Interviewer: How does a binder cover a site where greasy leucines lie among acidic side chains that are costly to take out of water? That is the problem posed by this Roadblock/LAMTOR2 domain-containing protein from a Xanthomonadales bacterium.

The target sequence is: MSEKDLLVELKRVLNDYLGNVSSTESVFIATLDGHLLLDRSRFEHPLGQVSPMAGSVLGISETLASQLLKQTLQDNIVIMDKNILGLFKVQDKEDSLFFGVICDRLVNLGKMITFAKITTKEINKVLDEQNLM

The starting binder, a nanobody, is: EVQLVESGGGLVQPGGSLRLSCAASGYTPSIFSMGWYRQAPGKGREFVAAIVIGIITVYADSVKGRFTISRDNSKNTVYLQMNSLRAEDTAVYYCAARLDERSEEYYWGQGTQVTVSS

The two are predicted to dock like this:
């Protein structure tokens, strides 16, 4: 599989989320240090600036959970006046990706999270086919 | 502009190993992907391996399990460790870089010859 084929498969996975959660404004995949891999949007958001900050939020939340509360971080949800930002780990590795979602504030939160978990599993499946080497 | 310099090519016996290096220089705020293509005489360039956003490795099926792509901590140098080399791996190996996921434009190195023969 080539780099181009990888990106096509990941774009399909992101589009599936958009199709399943109609109030989604943006979805993206980035590294924990904030490098954006891919994004898809219905409404423009500054994802080049959001993704580094989201990576930091996720990293601090992981430290709080693991070091202070001795628990495993599951997900990170940031609720704002107009939007909800969800940050979902793709893998439980240090050098891993996260899946980010920006939805309308009125989104069904259960649906947002349920489909985000499905999406992270699909991302892992695509990446595992590449990384088994 | 980005400049790519390969090194590490040479002559090796079948079953041997070789390590290629590619150093990127010039101003670039980020490189989206770096990797390797190869071209045997009379054939087109074919994809070998790439590292995307510094962490995702991708391999052509013909090299999986034998070749390993990696980068140094600076993210400006990429390595291709080639093990269990075969005659069909004989080619000129080119380093390639993309600066943007949306760009179809590749930056290419000069190429380094790898020859696998007795």

Designer: Every structure and binding effect here comes from computation, with nothing measured. Numbering runs sequentially along each chain and follows no antibody scheme.

Interviewer: The first candidate is Y59F, in CDR2. Keep or toss, binding-wise?

Designer: Either; predicted binding is about the same, so Y59 stays. With or without its hydroxyl, the ring only grazes target M1 and Q130. Elsewhere, a hydrogen bond and a salt bridge disappear and a packing contact forms, with little apparent consequence.

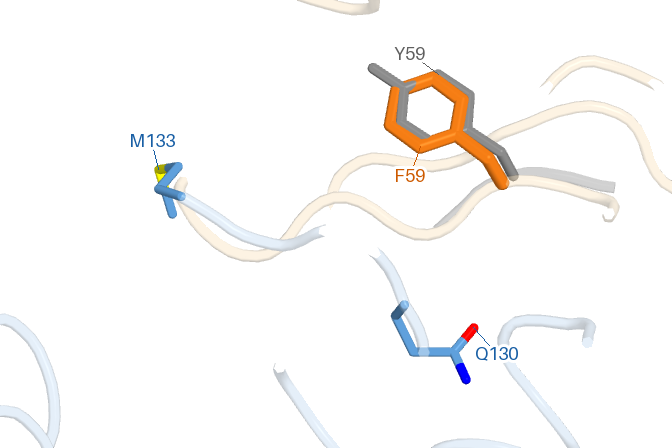
Y59F near target Q130 and M133, with the old side chain gray, the new one orange and target residues blue. These views use one predicted model apiece and draw its polar contacts as dashes; a bond that most other predictions lack is treated as absent in the text.

Interviewer: Could Y59E give the binder a tighter hold?

Designer: No, the modelled hold stays similar, and tyrosine remains. Glutamate merely brushes the same target residues, plus N131, suggesting that this side chain matters little.

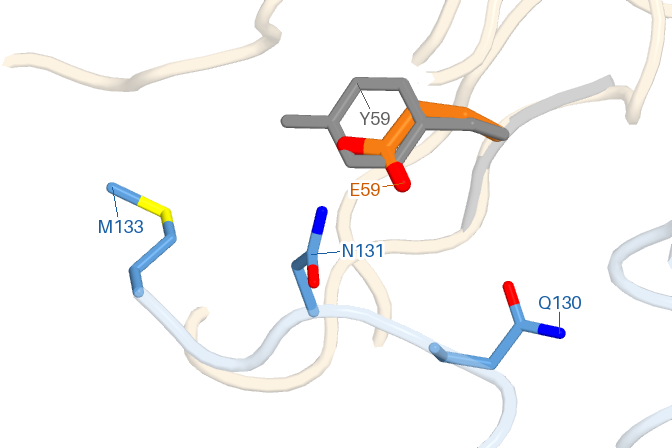
Y59E beside target Q130, N131 and M133.

Interviewer: Give me a call on S30Y, in CDR1: keep, cut or indifferent?

Designer: Keep; predicted binding improves, making this the best design so far. Serine has no stable partner, whereas tyrosine reaches target H35 and rests against it, probably burying more surface.

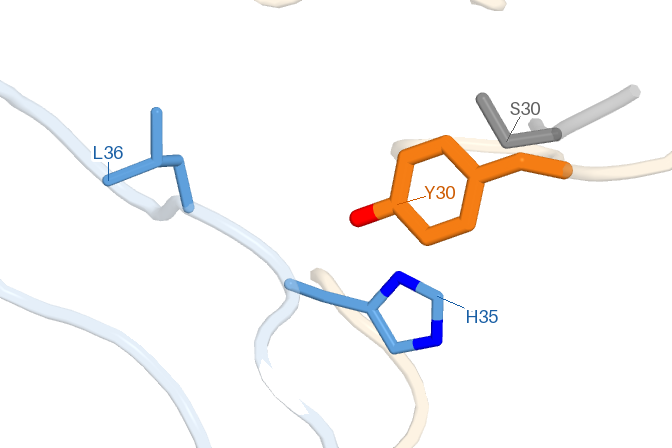
S30Y with target H35 and L36.

Interviewer: Is it fair to say that A50K outperforms the best design so far?

Designer: No, it is predicted to underperform badly. This CDR2 alanine lightly touches target E3, so lysine might seem a natural partner, but the candidate has no reliable bound arrangement. Crowding is possible, though there are no contacts to confirm it.

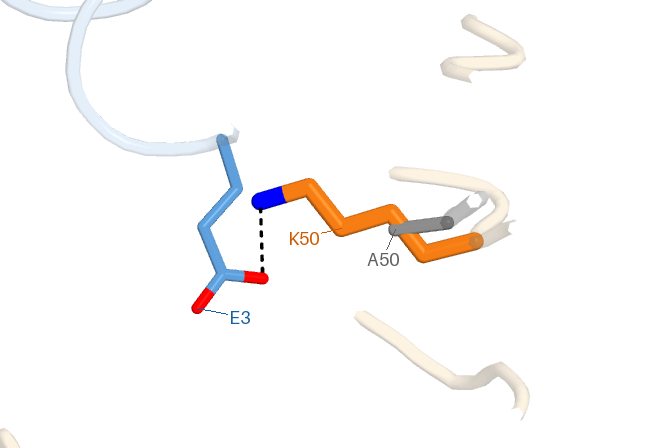
A50K with target E3.

Interviewer: Would Y30M strengthen the grip?

Designer: No, computed binding stays roughly level, so Y30 remains. Methionine also lies against target H35, suggesting that this contact needs reach and nonpolar surface more than a ring.

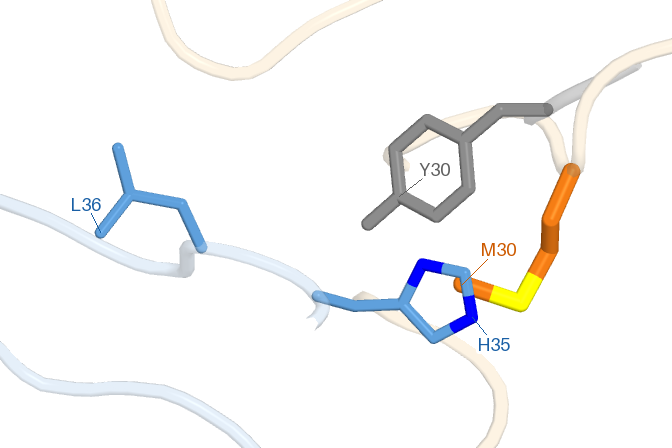
Y30M beside target H35 and L36.

Interviewer: And Y30D: keep or toss?

Designer: Toss; predicted binding worsens. Short, charged aspartate loses the contact with target H35, which fits the same reading.

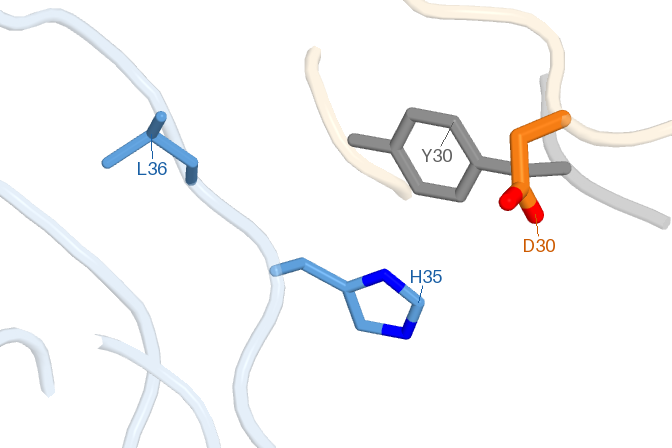
Y30D with target H35 and L36.

Interviewer: Could I53V, in CDR2, tighten the hold?

Designer: Yes, a tighter hold is predicted, and it is carried forward with Y30. Valine keeps isoleucine's contacts with target T31 and L37 using one carbon fewer. Binder I55 gains contact with target S96, although binder K64 loses a hydrogen bond to the backbone of target E129. The smaller side chain may let the loop settle closer.

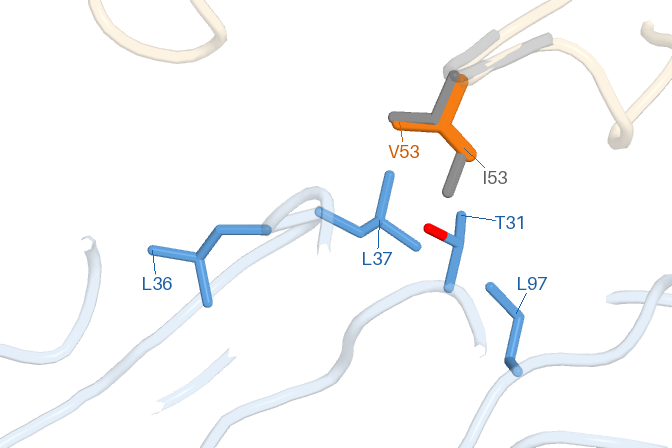
I53V among target T31, L36, L37 and L97.

Interviewer: Your call on I56Y, in the same loop?

Designer: Cut; predicted binding worsens sharply. Isoleucine nestles among target L37, L97 and L127. Tyrosine adds contact with target L132 and a hydrogen bond to the L97 backbone, but gives up L37, while binder I55 loses target S96 and L97. The larger ring probably disrupts a close hydrophobic fit.

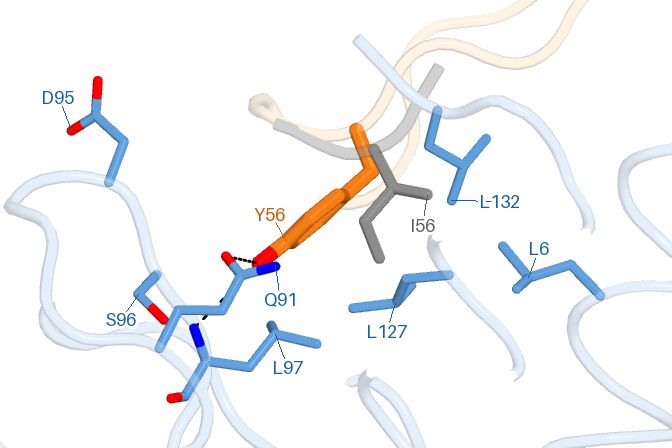
I56Y with target residues including S96, L97, L127 and L132.

Interviewer: Does Y106K, in CDR3, outperform the best design so far?

Designer: It does in the predictions, so it joins Y30 and V53. Neither residue holds a steady target contact. Elsewhere, binder V58 picks up target E3 and L6, and binder E101 picks up target L36. The benefit may be indirect; the contacts don't show how it arises.

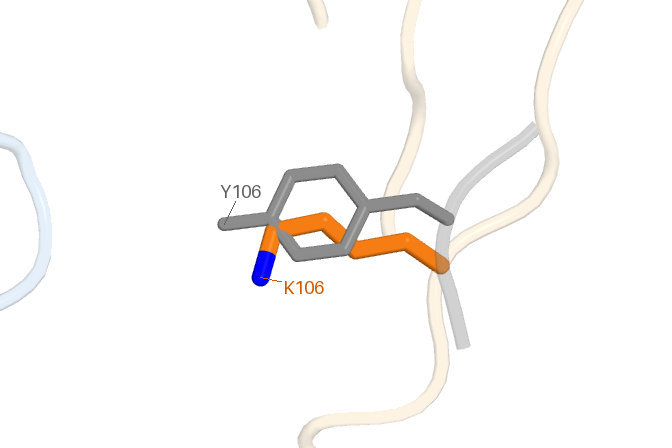
Y106K, with no target residue close enough to be drawn.

Interviewer: Would R98L, also in CDR3, strengthen the grip?

Designer: No, it weakens the modelled grip. Arginine forms a salt bridge with target E3, while leucine hardly reaches that glutamate and cannot balance its charge. The contacts just gained by binder V58 and E101 vanish too.

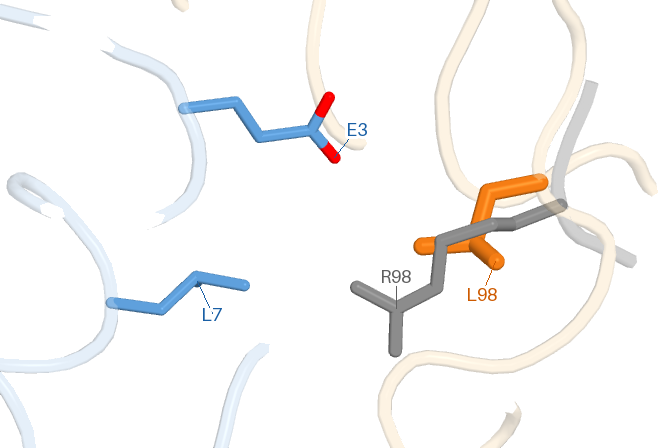
R98L beside target E3 and L7.

Interviewer: R98D: keep or toss?

Designer: Toss; predicted binding is far worse. The salt bridge gives way to a negative charge near target E3. Leucine removes an attraction, but aspartate also adds repulsion, which plausibly explains the steeper fall.

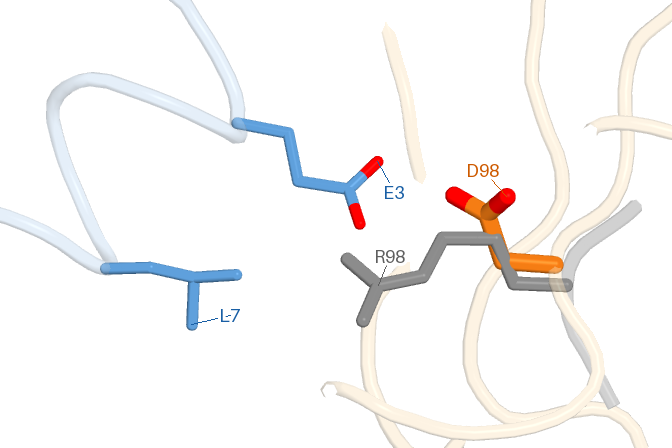
R98D beside target E3 and L7.

Interviewer: Could going back with V53I give a tighter hold now?

Designer: No, a looser one is expected. Both residues touch target T31 and L37, but with isoleucine, binder I55 loses target S96 and binder V58 loses target E3 and L6. Again, the extra carbon seems to cost its neighbours their fit.

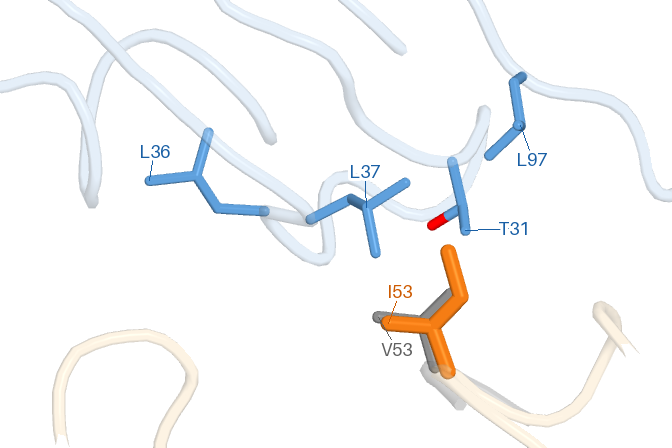
V53I among target T31, L36, L37 and L97.

Interviewer: Keep, cut or indifferent on V58I, in CDR2?

Designer: Cut; computed binding drops steeply. Isoleucine retains valine's contacts with target S2, E3 and L6 and adds L132. However, binder Y59 and D61 both lose hydrogen bonds to the backbone of target M1. The added bulk may nudge the target's N-terminus away.

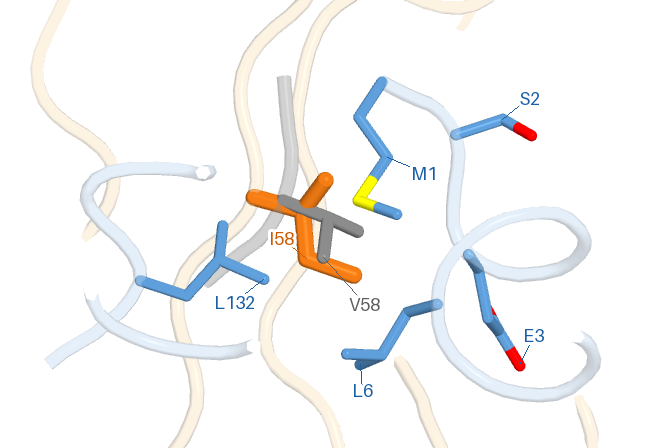
V58I with target M1, S2, E3, L6 and L132.

Interviewer: Is it fair to say that V53R beats the best design so far?

Designer: No, it is predicted to underperform. Arginine keeps target T31, reaches H35 and hydrogen-bonds to the L36 backbone, but it leaves L37, and binder I56 loses target L97. The new contacts apparently cannot repay the lost hydrophobic packing.

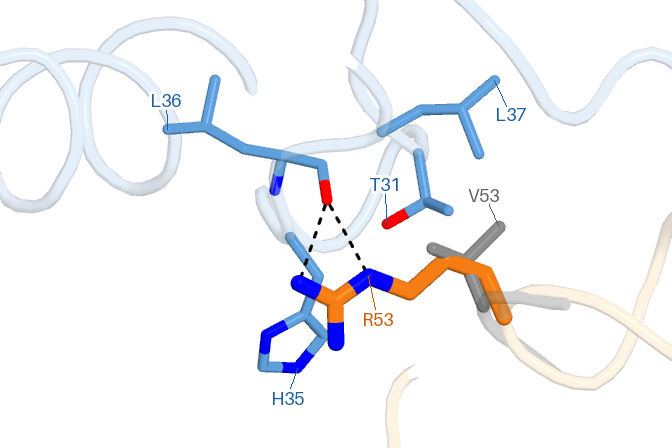
V53R among target T31, H35, L36 and L37.

Interviewer: Would S33L, in CDR1, strengthen binding?

Designer: No, the predicted grip weakens. Serine hydrogen-bonds to target E3, whereas leucine can only lean on it. Binder Y37 and K106 become polar partners for that glutamate, but binder V52, V58 and Y59 lose contacts with target E3, L6 and M1, respectively. The rearrangement looks like a poor trade.

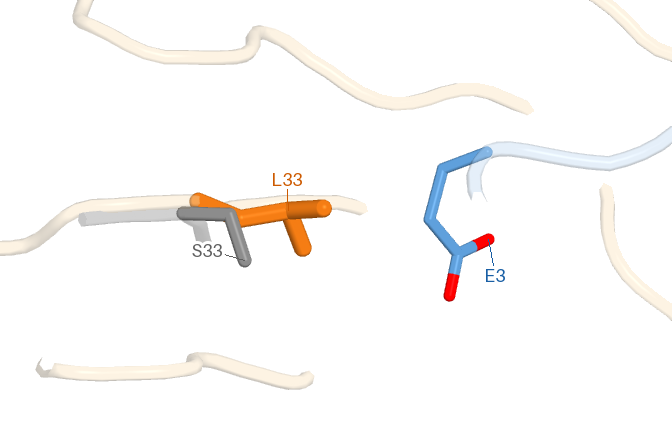
S33L with target E3.

Interviewer: V53W: keep or toss?

Designer: Toss; predicted binding is much worse. Valine fits against target T31 and L37, but tryptophan yields no trustworthy placement of the binder. Excess bulk is only an inference, though it agrees with isoleucine and arginine also trailing valine.

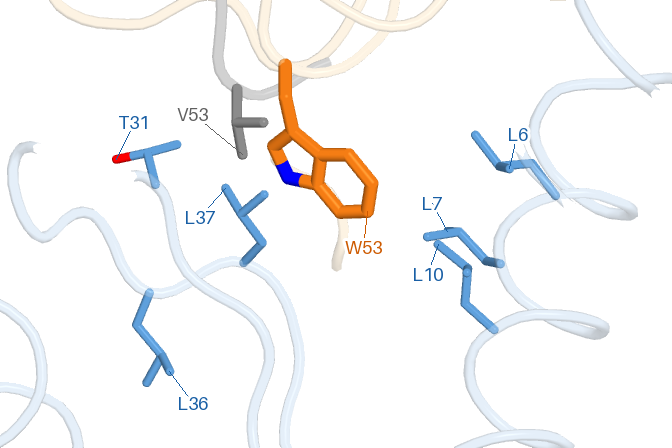
V53W with target L6, L7, L10, T31, L36 and L37.

Interviewer: Which design comes out best overall?

Designer: The one carrying S30Y, I53V and Y106K. It is predicted to bind far better than the start, with a confidently modelled interface.

Its sequence is: EVQLVESGGGLVQPGGSLRLSCAASGYTPYIFSMGWYRQAPGKGREFVAAIVVGIITVYADSVKGRFTISRDNSKNTVYLQMNSLRAEDTAVYYCAARLDERSEEKYWGQGTQVTVSS

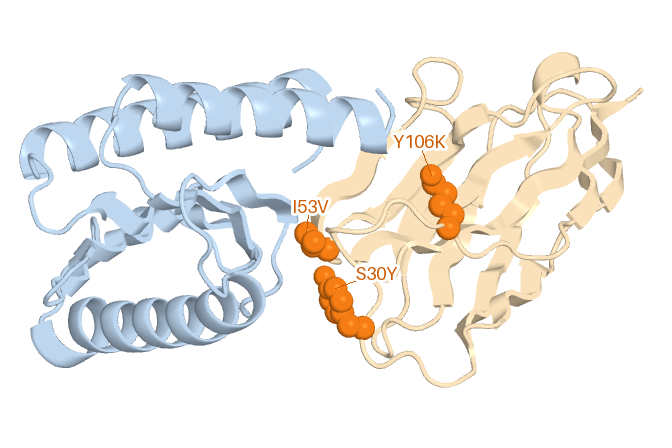
The final complex, with the target pale blue, the binder pale orange and the side chains changed by S30Y, I53V and Y106K as orange spheres.

Interviewer: So what does this target want from a binder?

Designer: The predictions favor closely fitted aliphatic side chains in CDR2: V53 against target T31 and L37, I56 among target L37, L97 and L127, and V58 by the target's N-terminus. They also favor polar partners for target E3, with a hydrogen bond from binder S33 and a salt bridge from binder R98.

Around that core, tyrosine or methionine at binder position 30 reaches target H35, and lysine is preferred to tyrosine at binder position 106 for unclear reasons. Binder position 59 tolerates both replacements, perhaps because it bonds to target M1 through its backbone.

The predictions argue against extra bulk at binder positions 53, 56 and 58, lysine at 50, aspartate at 30, leucine at 33 or 98, and especially a negative charge at 98, facing target E3.